# Shaping a nanobody against the antiterminator Rof

The surface this nanobody covers on Rof, a transcriptional antiterminator from Pleurocapsales, combines a helix near the N-terminus, the loop leading into it, and a short helical turn and acidic strand near the C-terminus. Nothing here is measured in a laboratory: the structures are modelled, and each effect is judged from how a prediction model rates the interface.

Target sequence: MSNYTPVSCELYDHLEAIATLKQECSLTYKQENGQWAKARGKIVDVYAADGADWCKLSDDTVIRLDQIEDFESN

Starting nanobody: EVQLQASGGGLVQAGGSLRLSCAASGSDFTIYVMAWYRQSPGKERELVAKSVNGRIDYADSVKGRFTISNDAAKNTVDLQMNSLKPEDTAVYYCNAKTFSVSGNNLRIRSVWGQGTQVTVSS

In silico complex, binder last:
Amino acid sequence: MSNYTPVSCELYDHLEAIATLKQECSLTYKQENGQWAKARGKIVDVYAADGADWCKLSDDTVIRLDQIEDFESN
Amino acid sequence: EVQLQASGGGLVQAGGSLRLSCAASGSDFTIYVMAWYRQSPGKERELVAKSVNGRIDYADSVKGRFTISNDAAKNTVDLQMNSLKPEDTAVYYCNAKTFSVSGNNLRIRSVWGQGTQVTVSS
């Protein structure tokens, strides 16, 4: 059973706007191995796949949106 | 910024009931997920129940015994715990996923309340 928790449509739209505006982002997220990681960069894509929502960073890191613990754009 | 306050824990005999409450306070945020987790000694924190846009999910171990409910007017989420078992003994934590927007800036936070002890005696 998937434990994916969808973000709201409003939050999803804000993430797409951040990507369009090419804002620098800082975030903390949980990796597949259960360990926390930090990333900084620009979001190059926000998309739906495999029953979940994802973002892709400029360094090709892919993060499932419900695994984000902290996020800031600037 | 958002703060969470959990309450309602205590000591109860097996078969009994408790109601936990989690209140969110602060300004300039939107909550999109409210959840209850628990942690027993020597074990990892586990999801008990979550509420997402009116969709409610429960861990299999508590289905039929626990009921989550929210009051949007008070920014609270409660966990009604019935037919309690010694295995339900744990520290219970509420969790909220929030976001805020200021100008073009987006901030997402996962916020945790302090734990409340639930002890179920046999």

Residues are numbered sequentially along each chain, without an antibody numbering scheme. All mutations are in the nanobody, and each variant is built on and compared with the running best, initially the starting design.

## 1. What does S51D do in CDR2?

Prediction: The variant outperforms the starting design in silico and becomes the running best. Neither serine nor aspartate makes a lasting contact with Rof, so contacts do not explain the gain. An indirect effect on the shape of CDR2 is possible.

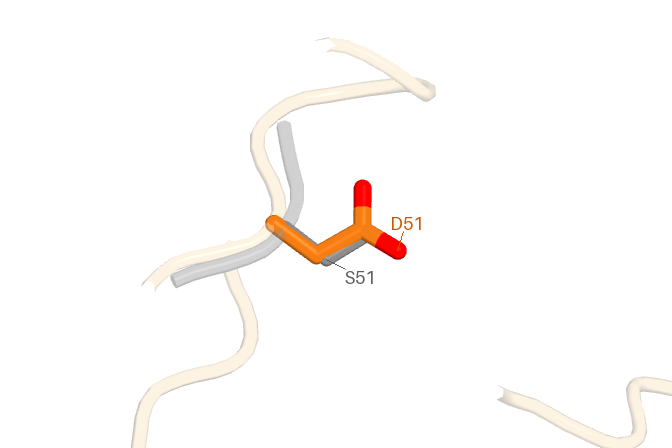
S51D, with the old binder overlaid on the new pose, shows the old side chain in gray and the new in orange; target residues, blue in close-ups, are too distant to appear. Throughout, dashed lines are the polar contacts of just the one model drawn; the text follows the consensus of the predictions, so the two can differ.

## 2. How does I108H in CDR3 fare?

Prediction: It is strongly disfavored by the calculation and is dropped. Isoleucine rests against Rof's Ile68 and Phe71, pairing backbones with the latter. Histidine keeps the Phe71 contacts and hydrogen-bonds to the target's Glu69 backbone, but leaves Ile68. The nanobody's Arg109 also loses its salt bridge to Rof's Asp70. A polar ring probably suits this hydrophobic spot poorly.

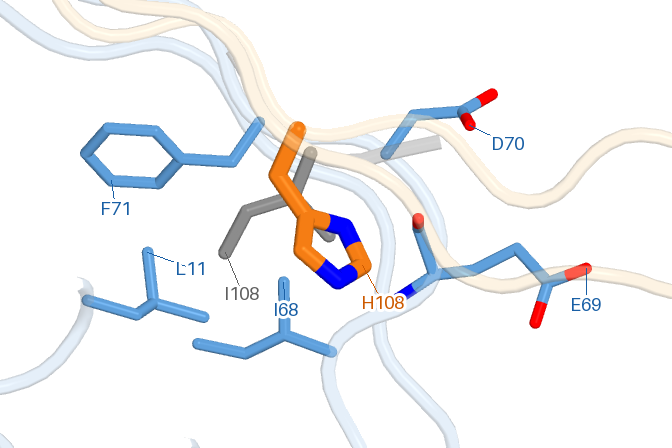
I108H with target residues Leu11, Ile68, Glu69, Asp70 and Phe71.

## 3. What follows from L106H in CDR3?

Prediction: Predicted affinity decreases sharply, so leucine stays. It lies among Rof's Leu11, His14, Leu15, Ile18 and Phe71, while its backbone hydrogen-bonds to the target's Ser73. With histidine, the model cannot place the nanobody reliably. Burying polar nitrogens in this largely oily pocket is a plausible cause.

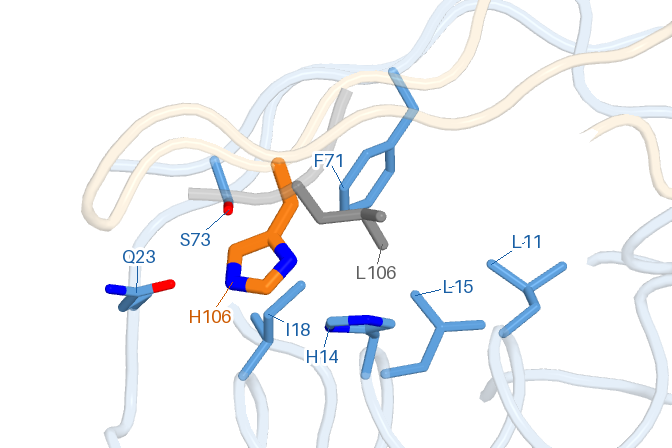
L106H with target residues Leu11, His14, Leu15, Ile18 and Phe71.

## 4. What is the effect of Y32H in CDR1?

Prediction: The variant underperforms in silico and is set aside. Tyrosine touches Rof's Val7, Leu11 and Leu65 and hydrogen-bonds to the Leu65 backbone. Histidine retains only Leu11, apparently because its shorter ring cannot span the gap between the helix and the turn.

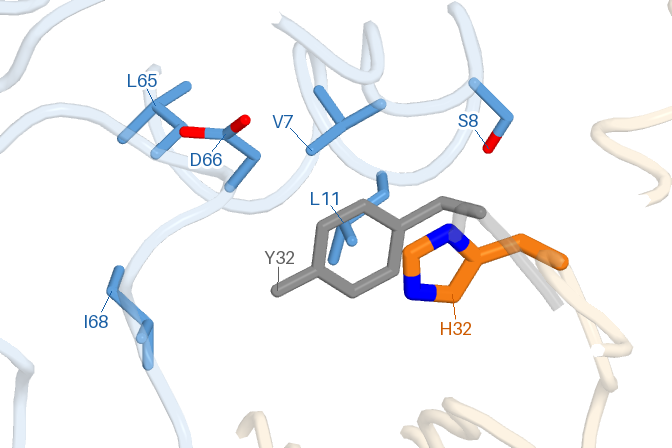
Y32H with target residues Val7, Leu11 and Leu65.

## 5. What about Y32L at the same CDR1 position?

Prediction: This mutation is predicted to weaken binding greatly, and tyrosine remains. Leucine also holds on to Rof's Leu11 while giving up Val7 and Leu65. It has no hydroxyl to offer the Leu65 backbone, which suggests that hydrophobicity alone is insufficient. The contacts do not show why it falls further than histidine.

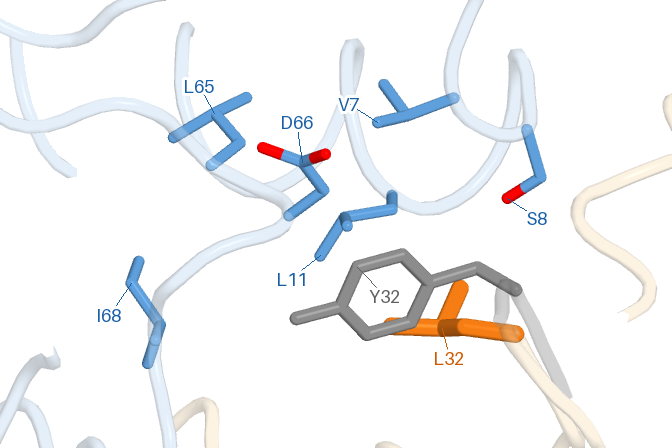
Y32L with target residues Val7, Leu11 and Leu65.

## 6. How does N53M in CDR2 compare?

Prediction: Predicted affinity increases, and the variant takes over as the running best. Asparagine hydrogen-bonds to the backbone of Rof's Val7, whereas methionine lies against Rof's Ser8 and Asp53. Its long, flexible side chain may fit this surface more closely. The gain comes even though the nanobody's Arg109 loses its salt bridges to the target's Asp70 and Glu72, so those appear dispensable.

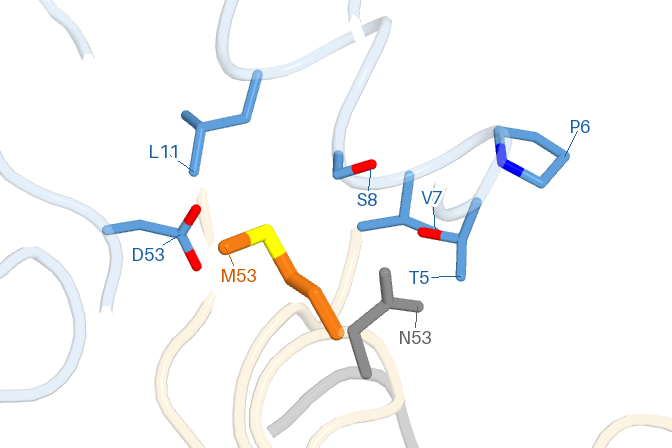
N53M with target residues Val7, Ser8, Leu11 and Asp53.

## 7. What happens with I108T in CDR3?

Prediction: By the model, this variant is much less likely to bind, so isoleucine is kept. Threonine preserves the packing and backbone pairing with Rof's Phe71 and adds a hydrogen bond to that backbone, but no longer reaches Ile68. The nanobody's Phe99 gains contact with the target's Val7. As with histidine, an added polar bond seems a poor exchange for hydrophobic coverage.

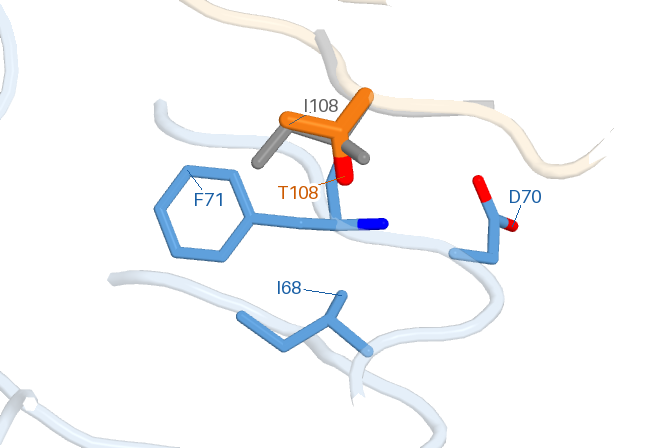
I108T with target residues Ile68, Asp70 and Phe71.

## 8. What does Y32L+N105Y do across CDR1 and CDR3?

Prediction: The pair underperforms badly in silico and is discarded. Leucine again loses tyrosine's contacts with Rof's Leu65. At position 105, asparagine's contacts with the target's Gln23 and Ser73 give way to tyrosine resting on Asn74. The nanobody's Lys97 and Asn104 also lose their respective links to Rof's Ile68 and Leu21. Y32L alone was very costly in variant 5 and could account for this result, leaving the effect of N105Y unknown.

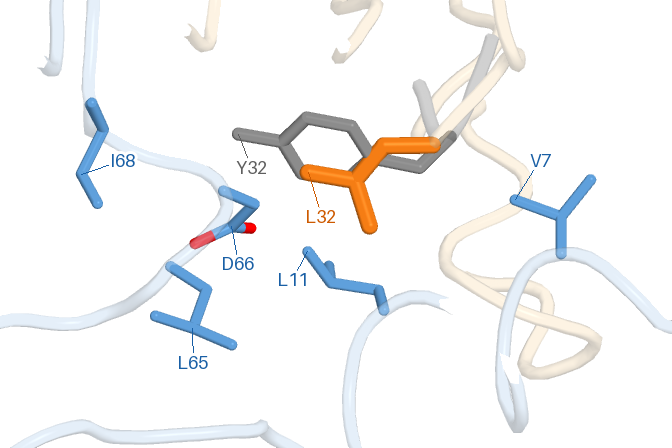
The Y32L mutation of this pair, with target residues Val7, Leu11 and Leu65.

## 9. How does K50Q+M53H in CDR2 turn out?

Prediction: The calculation heavily disfavors the pair, and neither mutation is kept. The nanobody's Lys50 forms a salt bridge with Rof's Asp66, despite sitting near the like-charged Arg64; glutamine instead hydrogen-bonds to Rof's Thr5. At position 53, histidine trades methionine's contact with the target's Asp53 for packing on Val7 and bonds to the Pro6 and Ser8 backbones. The pose shifts, taking the nanobody's Tyr32 off Rof's Leu65. Either mutation, or both, could be responsible.

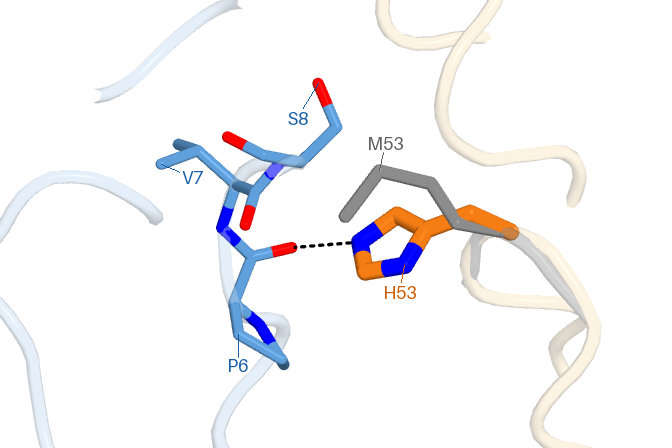
M53H, with the old binder overlaid on the new pose, beside target residues Pro6, Val7 and Ser8.

## 10. What comes of Y32N in CDR1?

Prediction: A large drop in predicted affinity leaves the running best unchanged. Asparagine abandons tyrosine's partners on Rof, Leu11 and Leu65, to hydrogen-bond with Pro6 and Ser8 and touch Val7. The nanobody shifts, and its Val33 moves from the target's Asp66 to Thr5. Every replacement tried here loses Leu65, suggesting that tyrosine's reach and hydroxyl help seat the binder.

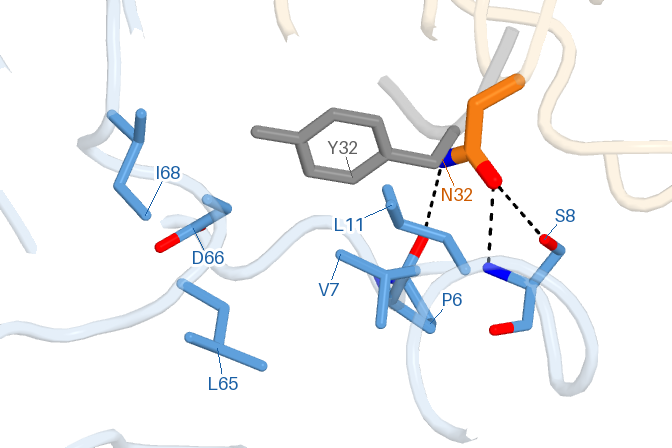
Y32N with target residues Pro6, Val7, Ser8, Leu11 and Leu65.

## 11. Where does V101Y in CDR3 lead?

Prediction: Predicted affinity is essentially unchanged, so valine stays. Both side chains lean on Rof's His14. The nanobody's Phe99 also picks up His14, while its Asn105 loses the hydrogen bond to the target's Gln23. There seems to be room for a larger ring here, but no net reward.

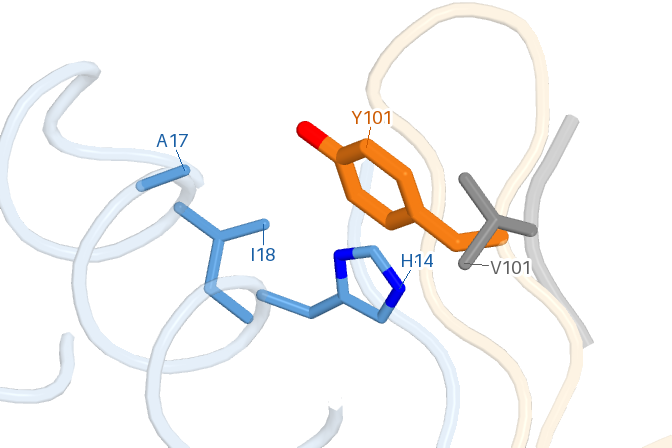
V101Y with target residues His14, Ala17 and Ile18.

## 12. What does N105T do in CDR3?

Prediction: The variant ties with the running best in silico and is not adopted. Asparagine hydrogen-bonds to Rof's Gln23 and touches Ser73, while threonine only grazes Glu72 and Ser73. The Gln23 bond probably adds little, as is common for polar contacts at the rim of an interface, where water competes.

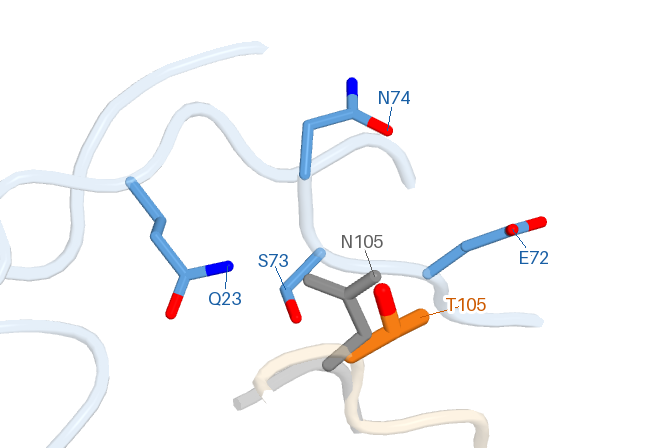
N105T with target residues Gln23, Glu72, Ser73 and Asn74.

## 13. How does L106F+S110T in CDR3 fare?

Prediction: The pair is predicted to strengthen binding and becomes the running best. Phenylalanine keeps leucine's packing on Rof's Leu11, Leu15, Ile18 and Phe71 and adds His14. Backbone pairing with the target's Ser73 persists, though a further hydrogen bond to that residue goes. Threonine, like serine, pairs with Rof's Glu69, and also bonds to the Ile68 backbone.

Elsewhere, the nanobody's Met53 reaches Rof's Leu11 and its Phe99 reaches His14, while its Asn104 and Asn105 release the target's Leu21 and Gln23. A fuller pocket and a strand-friendly threonine could both help, but their shares cannot be separated.

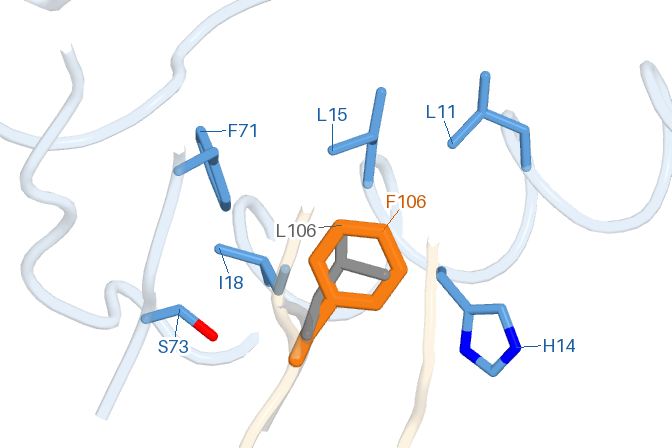
The L106F mutation of this pair, with target residues Leu11, His14, Leu15, Ile18 and Phe71.

## 14. What is the effect of M53N in CDR2?

Prediction: Returning to asparagine makes the nanobody far less likely to bind, by the model, so methionine is retained. Methionine now spans Rof's Val7, Ser8, Leu11 and Asp53. Asparagine hydrogen-bonds to Ser8 and still touches Val7, but falls short of Leu11 and Asp53. Together with variant 6, this points to a preference for length and nonpolar surface.

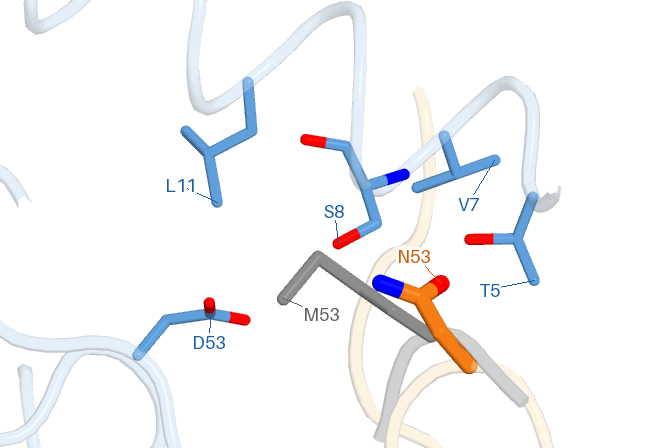
M53N with target residues Val7, Ser8, Leu11 and Asp53.

## 15. What follows from R107N in CDR3?

Prediction: The mutation is strongly disfavored by the calculation and is not kept. Arginine lies along Rof's Glu72 and forms a salt bridge with it. With the shorter, neutral asparagine, no dependable pose emerges. A long, positive side chain likely helps align CDR3 with the acidic strand.

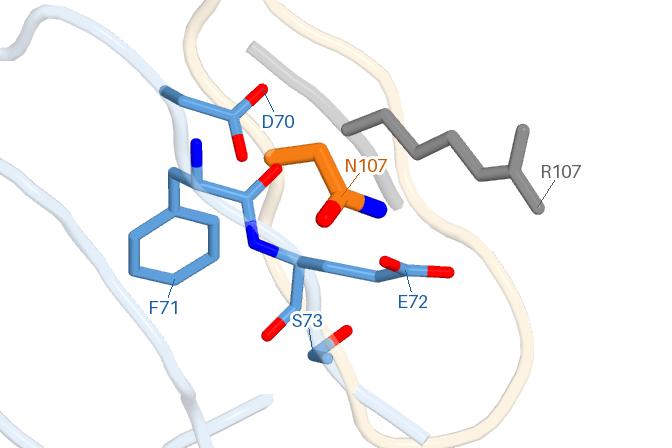
R107N, with the variant overlaid on the earlier design's pose, beside target residues Asp70, Phe71, Glu72 and Ser73.

## 16. How does N104T in CDR3 compare?

Prediction: The calculation shows no real preference, and asparagine remains. It only brushes Rof's Gln23 and Ser73, and threonine does the same while also skimming Asn74. This part of the loop appears too loosely engaged for a small polar swap to matter.

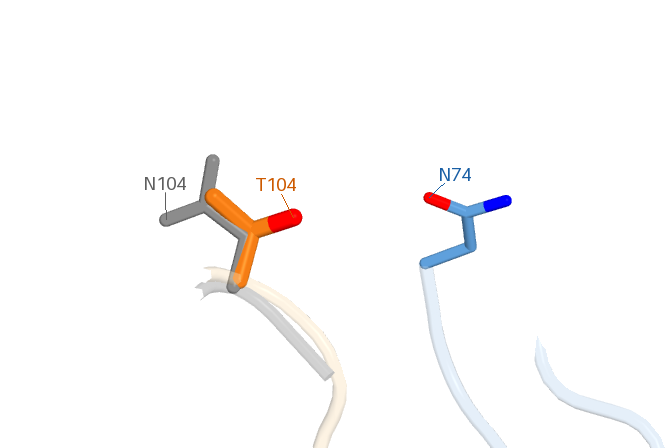
N104T with target residue Asn74.

## 17. What does M53T+R109W do across CDR2 and CDR3?

Prediction: Predicted affinity decreases steeply, and both mutations are dropped. Of methionine's partners on Rof, threonine keeps only Ser8. At position 109, arginine and tryptophan alike make only glancing contact with the acidic strand. The nanobody's Tyr32, Arg55 and Phe99 also lose packing on the target's Leu65, Gly51 and His14, respectively. Shortening residue 53 fits the loss in variant 14, but removing a positive charge near acidic residues may also contribute.

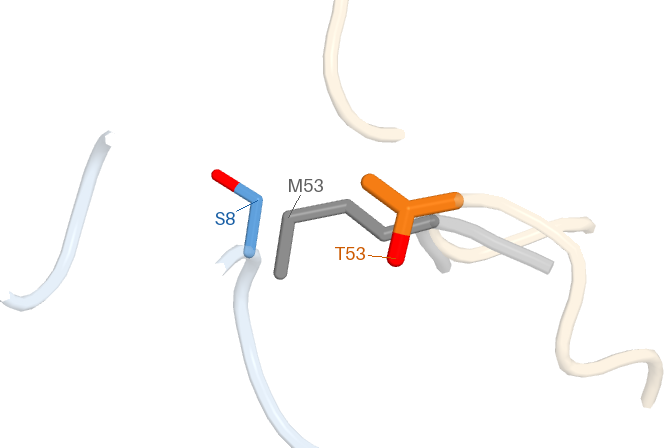
M53T, with the old binder overlaid on the new pose, beside target residue Ser8.

## 18. What happens with F106I in CDR3?

Prediction: The variant underperforms in silico, so phenylalanine stays. Isoleucine keeps Rof's His14, Leu15, Ile18 and Phe71 and the pairing with Ser73, but misses Leu11. The nanobody's Met53 also leaves that leucine, and its Phe99 leaves His14. Renewed contacts with the target's Leu21 and Gln23 do not compensate, which suggests that the larger ring fills the pocket better.

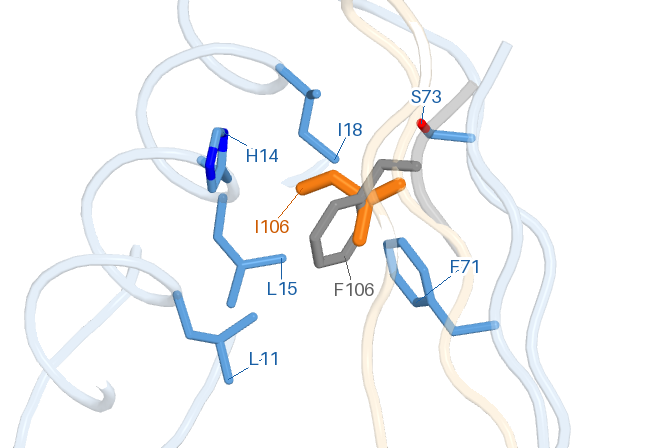
F106I with target residues Leu11, His14, Leu15, Ile18 and Phe71.

## What does Rof want from a binder?

The overall best is variant 13, carrying S51D+N53M+L106F+S110T. It far outperforms the starting design in silico, and its interface is modelled with confidence.

Final nanobody: EVQLQASGGGLVQAGGSLRLSCAASGSDFTIYVMAWYRQSPGKERELVAKDVMGRIDYADSVKGRFTISNDAAKNTVDLQMNSLKPEDTAVYYCNAKTFSVSGNNFRIRTVWGQGTQVTVSS

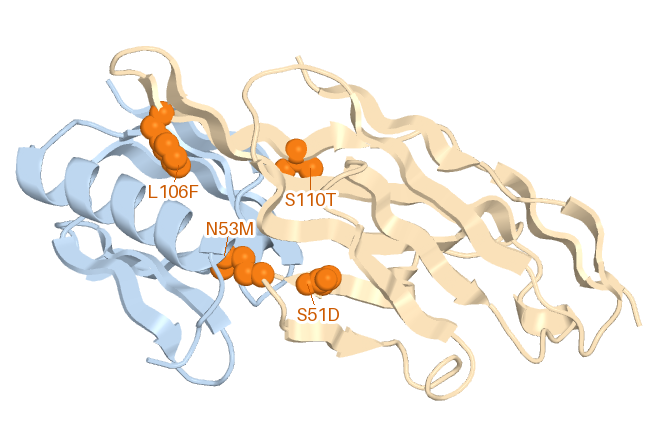
The final complex, with Rof in pale blue, the nanobody in pale orange and the side chains that differ from the start as orange spheres.

The predictions favor a CDR3 that pairs its backbone with Rof's strand at Glu69, Phe71 and Ser73 while presenting hydrophobic side chains. On the nanobody, that means a large nonpolar residue at 106, preferably phenylalanine, for the pocket between helix and strand, and isoleucine at 108 to cover the target's Ile68 and Phe71. Between them, Arg107 supplies a positive partner for Rof's Glu72.

In the other loops, the model prefers Tyr32, bridging the target's Leu11 and Leu65, and Met53, stretching across the start of the helix. The nanobody's Asp51 is favored for unclear reasons, and its Thr110 only as part of a pair. Positions 101, 104 and 105 tolerate the single swaps tried.

The calculations argue against polar replacements at 106 and 108, shorter side chains at 32 and 53, and a short, neutral residue at 107. At positions 32, 53 and 108, new hydrogen bonds are not predicted to make up for lost packing.